# A nanobody against a chytrid COX assembly protein

The target is the COX assembly mitochondrial protein from Chytridiomycetes.

Target sequence: MSALKQPPAPAVAASSEDSTLPPYFPLKLRKCAQVADTFFACFEKESFPNGDPAVGRKAVATCAEPLAAYKACMEKFVGPRAERR

Starting nanobody, numbered sequentially along the chain: EVQLVESGGGLVEAGGSLRLSCVASGLTSRIYNMAWFRQVPGQEREFVSHIFVAVDRIYYADSVKGRFTISRDNAKNAMYLQMNELKPDDTAVYYCAADLRFSWLYANPSSYDFWGQGTQVTVSS

A model of the two together, with the target as the first chain:
């Protein structure tokens, strides 16, 4: 009796929540342009270089809400590569 | 104003290694993105590698993944490209590029306002 291979478990690279940059960042699908641009504008403003080595991490945390919206839209479409095979 | 100066190019046998350096001066505190491109005469500049300064996100062209490693030294305002397992197809002029604004099109040469003069890398068979 052969067993079907289980799909790979998702990587545990991100912490919980949507406060971590996704691997497809900074991809912007046309269908997600509004939420992507909202997040990118926040990220650009909050990650402005100021000498703090943690500025990028703080920017991701400060922009968590628009980041979550960006992820929610993009993940509707980025995963379908498996479906299209 | 940002000035970029590449160094470390040269002649190397196939399978060898080189380390390229790009030193930035001027308004370096404003750099958001840095990248390496390469160009063979008569062809368009080809994306090699990119780093977002603030978040340590690094991207590579498929042709160099596993062989090339990009890194930065913020104290020296420098970026490096360690090139291992060099092939004759890696022969090109390598350019350092920088952008002072966020650009999501990081593999497009048009996204970068500042460029170095280039350093020649020649890989013999």
């Amino acid at each position: 009796m052969s067993a079907l291979k289980q799909p790979p478990a998702p990587a545990v690279a991100a912490s919980s929540e949507d406060s971590t940059l996704p691997p497809y960042f900074p991809l912007k699908l046309r269908k997600c342009a509004q939420v992507a641009d909202t997040f990118f504008a926040c990220f650009e403003k909050e990650s402005f270089p100021n000498g703090d080595p943690a500025v990028g991490r703080k920017a991701v945390a400060t922009c968590a809400e628009p980041l979550a919206a960006y992820k929610a839209c993009m993940e509707k479409f980025v995963g379908p590569r498996a479906e299209r095979r | 104003e940002v000035q970029l100066v590449e160094s470390g190019g040269g002649l190397v046998e196939a399978g060898g290694s080189l380390r390229l350096s790009c030193v930035a001066s001027g308004l370096t505190s404003r750099i958001y993105n840095m990248a390496w491109f390469r160009q063979v005469p008569g062809q368009e500049r080809e994306f090699v590698s990119h780093i977002f300064v603030a978040v340590d996100r690094i991207y590579y062209a498929d042709s160099v993944k596993g062989r090339f490693t990009i890194s930065r030294d913020n104290a020296k305002n420098a970026m490096y490209l360690q090139m291992n397992e060099l092939k004759p197809d890696d022969t090109a002029v390598y350019y350092c590029a920088a952008d002072l604004r966020f650009s999501w099109l990081y593999a497009n040469p048009s996204s970068y306002d500042f460029w170095g003069q280039g350093t020649q890398v020649t890989v013999s068979s």

Every structure and change in binding described here is predicted, not measured.

## Round 1: Tyr32Trp and Trp104Phe

The binder replacements Tyr32Trp and Trp104Phe are together expected to hurt. In the starting design, Tyr32 of CDR1 hydrogen-bonds to the backbone of target Glu44 and rests against Phe48 and Pro49, while Trp104 of CDR3 covers target Pro26, Lys28 and Phe40. The variant has no reliable bound position, so harm from the lost hydroxyl or the smaller ring at 104 is only an inference. The starting design remains the current lead.

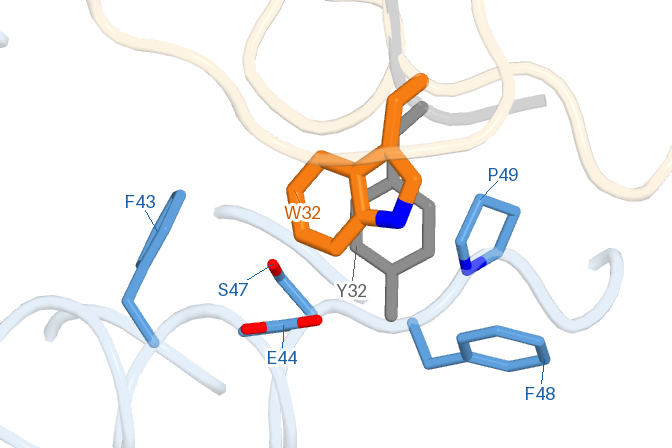
Binder Tyr32Trp, old side chain in gray and new in orange, with target Phe43, Glu44, Ser47, Phe48 and Pro49 in blue. These views use one predicted model apiece and draw its polar contacts as dashes; the discussion ignores those that don't recur across predictions.

## Round 2: Ser29Trp and Phe102Ile

With Ser29Trp and Phe102Ile, the nanobody is less likely to bind, by the model, and neither is kept. Ser29 of CDR1 only grazes target Pro49, whereas Phe102 of CDR3 nestles among target Phe25, Phe40, Phe43 and Glu44. Isoleucine is hydrophobic too, but may fit these rings less well than a flat aromatic does. The new complex is too uncertain to confirm this.

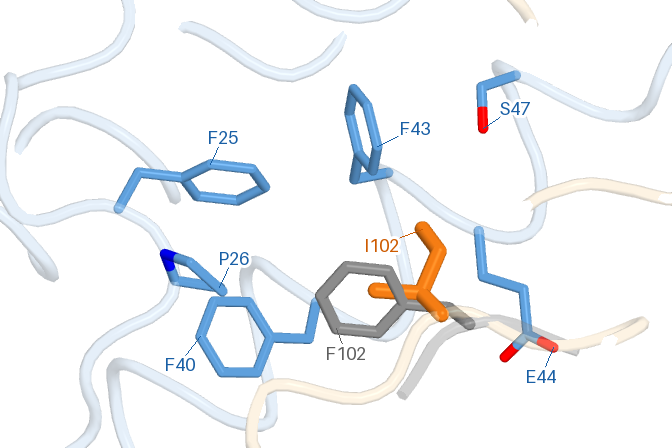
Binder Phe102Ile, overlaid on the earlier pose, among target Phe25, Phe40, Phe43 and Glu44.

## Round 3: Ser29Leu and Arg57Ser

Pairing Ser29Leu with Arg57Ser is expected to hurt, so the current lead stands. Binder Ser29 is peripheral, but Arg57 of CDR2 lies along target Leu21 and hydrogen-bonds to the backbone of Leu21 and Pro22. Serine is probably too short to reach that loop, although the variant's own contacts cannot be assigned.

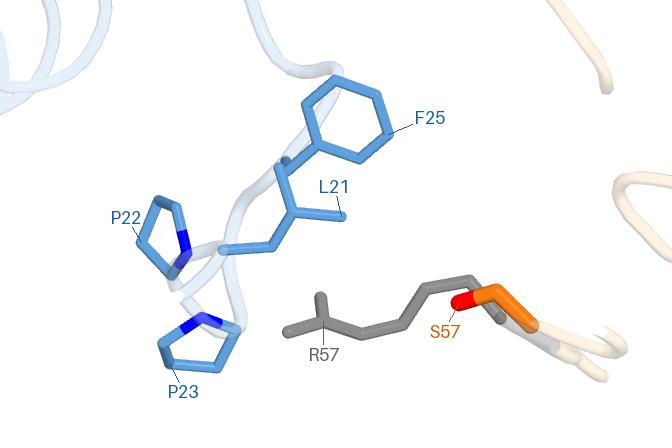
Binder Arg57Ser, overlaid on the earlier pose, beside target Leu21, Pro22, Pro23 and Phe25.

## Round 4: Ile31Trp, Arg57Trp and Phe102Glu

Ile31Trp, Arg57Trp and Phe102Glu make the design far less likely to bind, by the model, and are discarded. No dependable complex emerges. Binder Ile31 merely brushes target Pro49, but tryptophan at 57 is unlikely to reproduce arginine's bonds to the target backbone. Glutamate at 102 would also bury a charge among the target's phenylalanines, usually at a high cost in lost hydration.

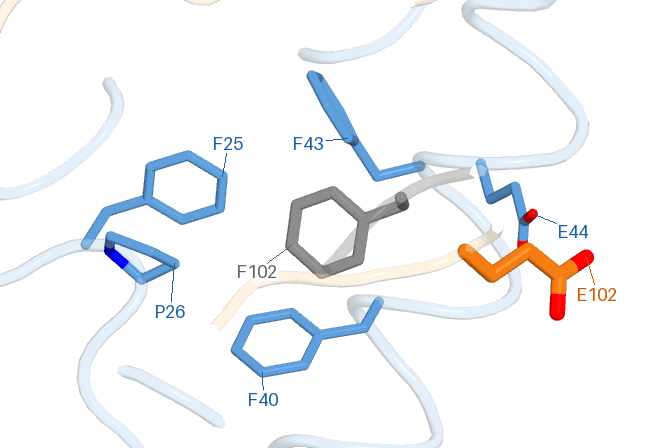
Binder Phe102Glu, overlaid on the earlier pose, with target Phe25, Pro26, Phe40, Phe43 and Glu44.

## Round 5: Ile31Glu and Tyr32Trp

The neighboring CDR1 replacements Ile31Glu and Tyr32Trp are expected to hurt and are not adopted. Both original residues approach target Pro49, a nonpolar ring with little to offer a carboxylate. Tryptophan also adds bulk where tyrosine bonds to the backbone of target Glu44. Either change could be responsible, and the variant cannot be placed with confidence.

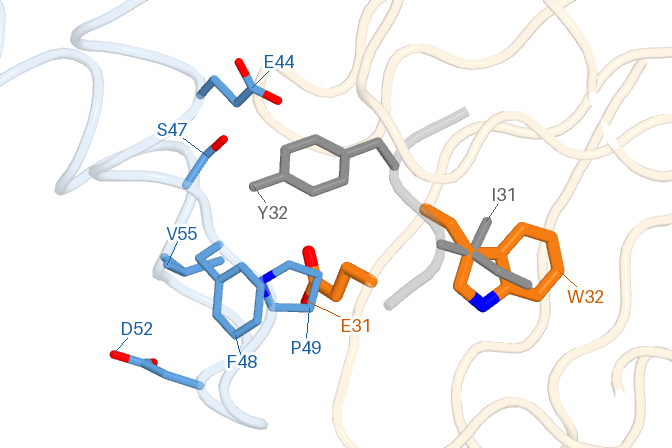
Binder Ile31Glu and Tyr32Trp, overlaid on the earlier pose, near target Glu44, Ser47, Phe48 and Pro49.

## Round 6: Ile31Trp and Trp104Asn

A nanobody carrying Ile31Trp and Trp104Asn is, by the model, much less likely to bind than the current lead, which stays. The indole of binder Trp104 spans target Pro26, Lys28 and Phe40, a surface that small, polar asparagine probably cannot cover. With no trustworthy structure for the variant, added bulk at the marginal position 31 may share the blame.

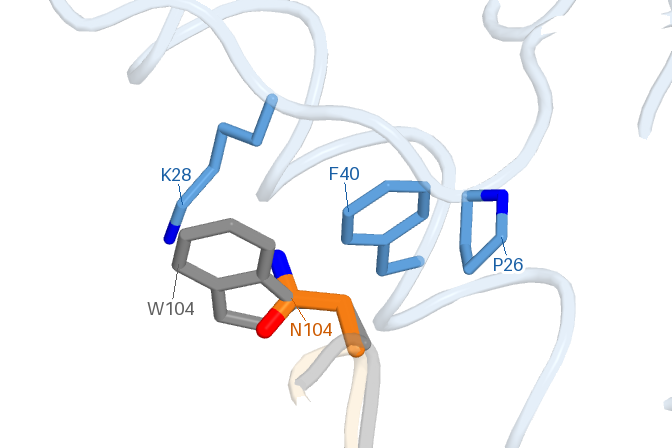
Binder Trp104Asn, overlaid on the earlier pose, facing target Pro26, Lys28 and Phe40.

## Round 7: Tyr32Trp and Asn33Gln

Combining Tyr32Trp with Asn33Gln is expected to hurt, and the pair is dropped. Binder Asn33 has no consistent target contact, and the variant's placement is unresolved. Tryptophan at 32 has now fared poorly with three different partners, suggesting that it is ill suited beside target Glu44, Phe48 and Pro49, though it has not been tested alone.

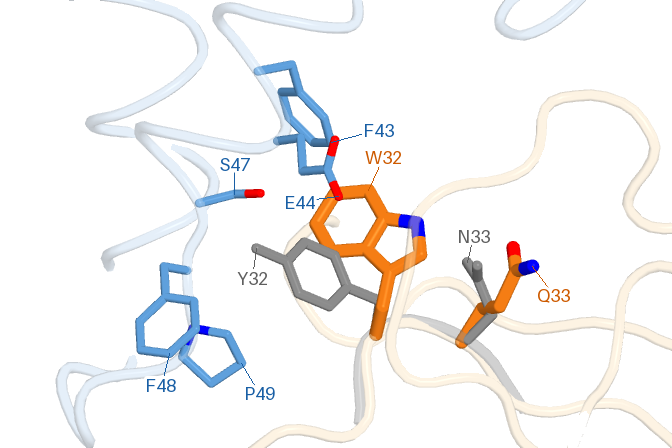
Binder Tyr32Trp and Asn33Gln, overlaid on the earlier pose, with target Glu44, Ser47, Phe48 and Pro49.

## Round 8: Phe52Leu and Ala54Val

In CDR2, Phe52Leu and Ala54Val leave the design about as likely to bind, by the model. Leu52 retains target Phe25 but lets go of Pro26. Val54 touches target Phe43, giving up alanine's main-chain hydrogen bond with target Gly56. Elsewhere, binder Tyr32 gains a hydrogen bond to target Ser47, and binder Phe102 reaches target Pro26. Gains and losses appear to cancel, and the current lead is unchanged.

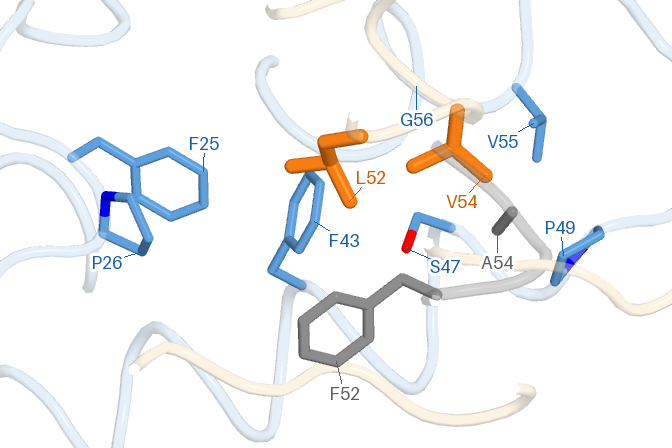
Binder Phe52Leu and Ala54Val, with target Phe25, Pro26, Phe43 and Gly56.

## Round 9: Tyr32Phe, Ala54Val and Val55Ile

Together, the binder replacements Tyr32Phe, Ala54Val and Val55Ile are expected to help, and the variant becomes the current lead. Phe32 loses tyrosine's hydrogen bond and settles against target Phe43 and Glu44. Val54 here preserves the main-chain bond with target Gly56 while meeting target Ser47, Pro49 and Val55. Ile55 keeps target Phe43 and Gly56 but leaves Leu21.

In CDR3, Arg101 gains a salt bridge with target Glu44, Phe102 reaches target Pro26, and Trp104 touches target Lys5. Fuller nonpolar packing and the charge pair plausibly explain the gain, but no single replacement can take the credit.

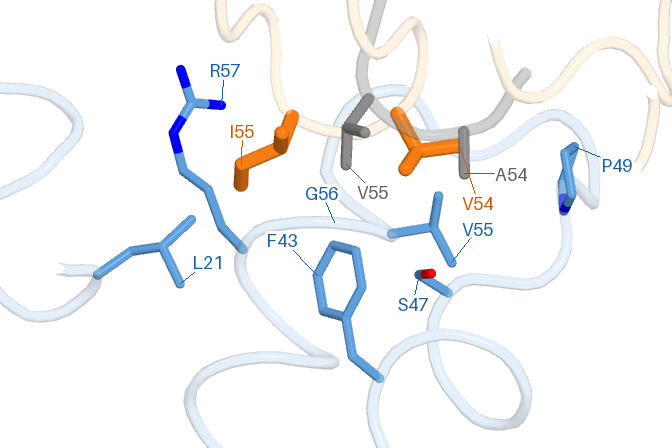
Binder Ala54Val and Val55Ile, with the target's Leu21, Phe43, Ser47, Pro49, Val55 and Gly56.

## Round 10: Ile58Thr and Asp99Gly

Adding Ile58Thr and Asp99Gly makes the nanobody more likely to bind, by the model, and both carry forward. Ile58 of CDR2 only skims target Ala11 and Val12, and threonine makes no lasting contact. Neither residue at 99, in CDR3, steadily engages the target, and binder Trp104 loses target Lys5. The contacts do not explain this improvement.

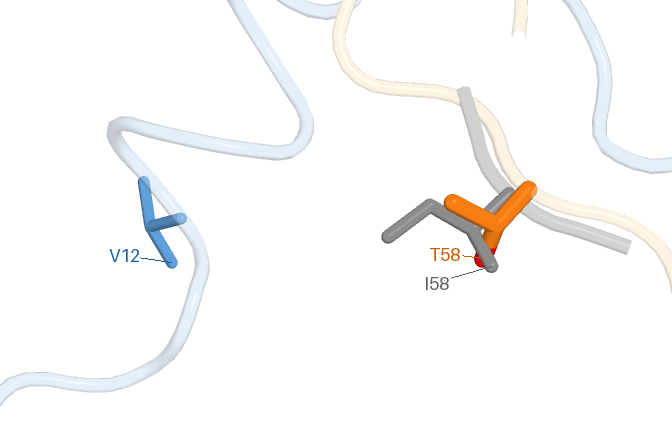
Binder Ile58Thr, shown with target Val12.

## Round 11: Ile55Asp, Arg101His and Phe102Met

Ile55Asp, Arg101His and Phe102Met are expected to hurt badly, leaving the current lead in place. The variant has no credible bound arrangement, but the old contacts suggest several costs. Aspartate brings charge to a nonpolar contact with target Phe43. Histidine, shorter and mostly neutral, is a poor substitute in the salt bridge with target Glu44. Methionine removes the ring seated among the target's phenylalanines.

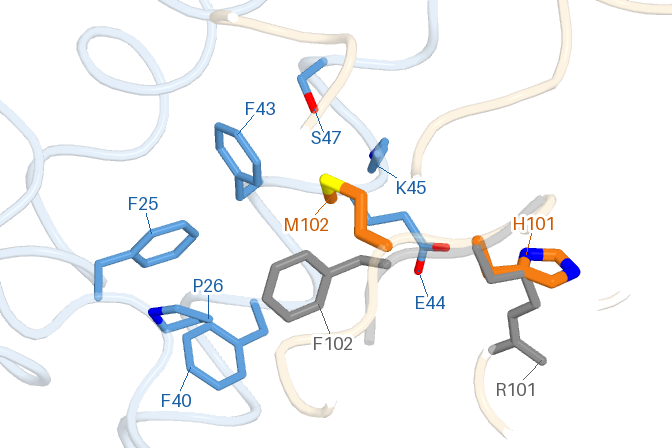
Binder Arg101His and Phe102Met, overlaid on the earlier pose, near target Phe25, Phe40, Phe43 and Glu44.

## Round 12: Phe32Trp and Tyr106Phe

With Phe32Trp and Tyr106Phe, binding is less likely, by the model, and both are set aside. Position 106 of CDR3 meets target Pro26 with either ring. Trp32 keeps target Phe43 and Glu44 and adds Ser47 and Pro49, but binder Val54 loses target Ser47 and its main-chain bond with Gly56. The larger ring may win its contacts at a neighbor's expense.

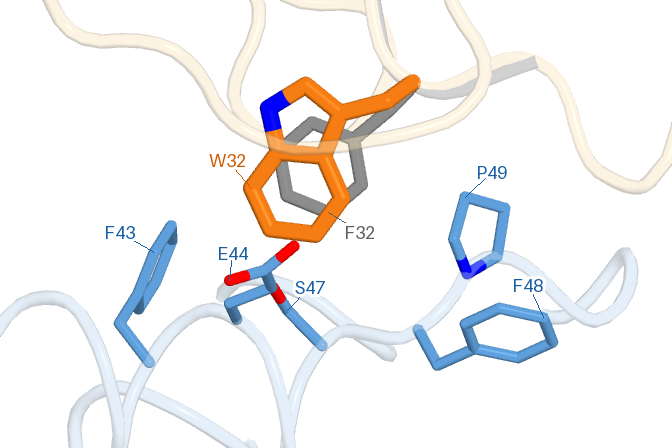
Binder Phe32Trp, with the old binder overlaid on the new pose, beside target Phe43, Glu44, Ser47 and Pro49.

## Round 13: Arg30Glu and Phe102Pro

The pair Arg30Glu and Phe102Pro is expected to hurt severely and is not retained. Arg30 of CDR1 leans on target Phe48, while binder Phe102 fills the aromatic site and hydrogen-bonds through its backbone to target Glu44. Proline has neither an aromatic ring nor a backbone NH, and glutamate generally suits a ring face less than arginine does. These are likely costs only, since the new geometry is uncertain.

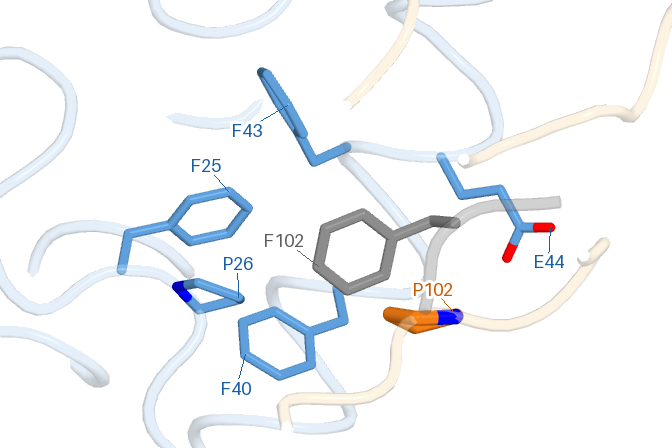
Binder Phe102Pro, with target Phe25, Pro26, Phe40, Phe43 and Glu44.

## Round 14: Phe32Asn and Asn108Asp

Phe32Asn and Asn108Asp yield a design more likely to bind, by the model, which becomes the current lead. Asn32 leaves target Phe43 and Glu44, touches Pro49, and hydrogen-bonds to both the backbone and side chain of Ser47. Binder Ile55 gains target Leu21, while binder Val54 loses target Ser47, Pro49 and its bond with Gly56. A compact amide seems well matched to the serine, although Asp108 of CDR3, which like its predecessor makes no regular contact, could contribute indirectly.

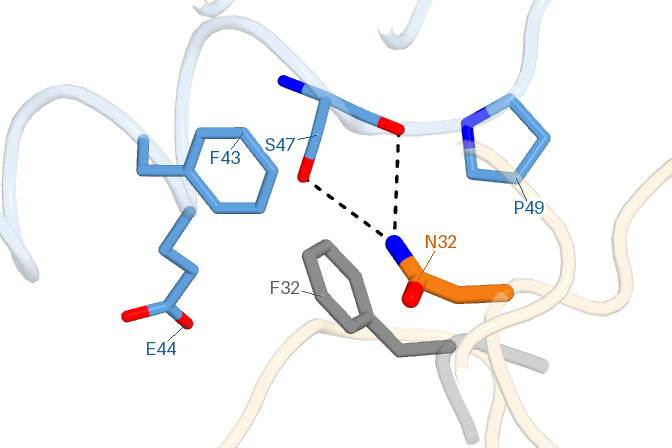
Binder Phe32Asn, with target Phe43, Glu44, Ser47 and Pro49.

## Round 15: Phe52Leu and Tyr106Asp

Introducing Phe52Leu and Tyr106Asp is expected to hurt greatly, so the current lead holds. Both original rings press against target Pro26, and without them no convincing complex appears. Since leucine at 52 is tolerated in round 8, suspicion falls more on exchanging a ring for a charge at 106, though the surrounding sequence now differs.

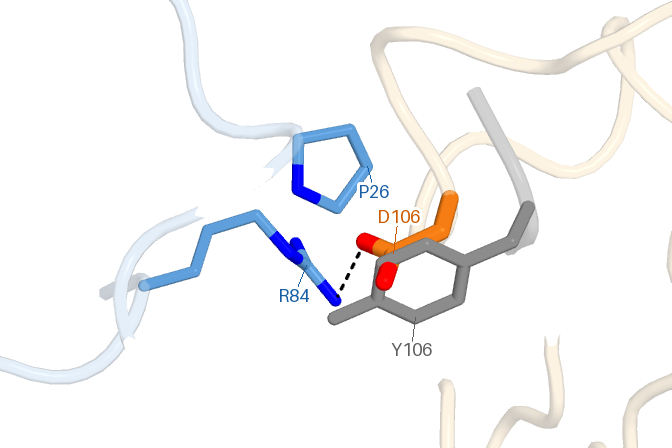
Binder Tyr106Asp, with target Pro26 and Arg84.

## Round 16: Asn32Phe and Ala107Ser

After Asn32Phe and Ala107Ser, the nanobody is less likely to bind, by the model, and neither is kept. The binder shifts as Phe32 returns to target Phe43 and Glu44, forfeiting the hydrogen bonds to Ser47. Binder Val54 regains target Ser47 and Pro49, and binder Phe102 its backbone bond to target Glu44, but binder Ile55 loses target Phe25. Position 107 makes no sustained contact either way, so this near reversal of round 14 supports asparagine at 32 without isolating it.

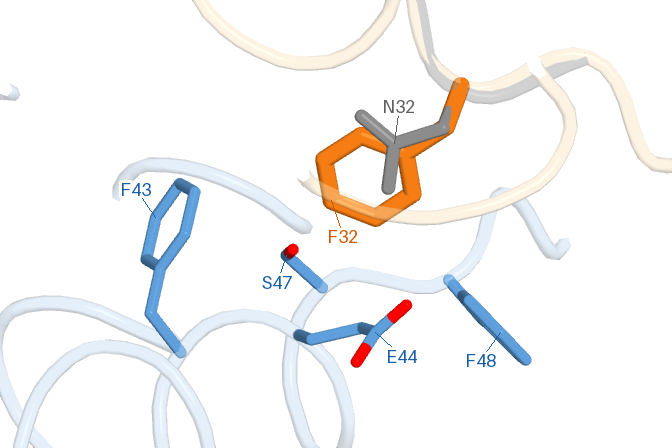
Binder Asn32Phe, with the old binder overlaid on the new pose, near target Phe43, Glu44, Ser47 and Phe48.

## What this target wants from a binder

The best design is that of round 14, differing from the start by Tyr32Asn, Ala54Val, Val55Ile, Ile58Thr, Asp99Gly and Asn108Asp. By the model, it is far more likely to bind than the starting nanobody, and its interface is predicted with moderate confidence.

Final sequence: EVQLVESGGGLVEAGGSLRLSCVASGLTSRINNMAWFRQVPGQEREFVSHIFVVIDRTYYADSVKGRFTISRDNAKNAMYLQMNELKPDDTAVYYCAAGLRFSWLYADPSSYDFWGQGTQVTVSS

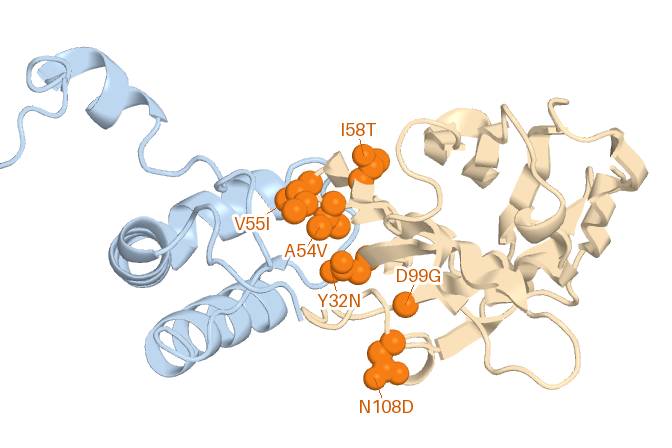
The final complex, with the target pale blue, the binder pale orange and side chains that differ from the start as orange spheres.

The predictions favor an aromatic core on the binder: Phe102 among target Phe25, Phe40 and Phe43, with Phe52, Trp104 and Tyr106 around target Pro26. Beside it, they favor branched nonpolar side chains, with Val54 against target Val55 and Gly56, and Ile55 against target Leu21, Phe25 and Phe43.

The favored polar groups have definite partners. Binder Asn32 bonds to target Ser47, and binder Arg101 pairs with target Glu44. Binder Arg57 and Tyr59 hold the target backbone at Leu21, Pro22 and Phe25.

The predictions argue against losing the rings at binder positions 102, 104 and 106, placing acidic residues at 55, 102 or 106, replacing the arginines at 57 and 101, and using tryptophan at 32. Because every round combines replacements, each preference for a single position remains an inference.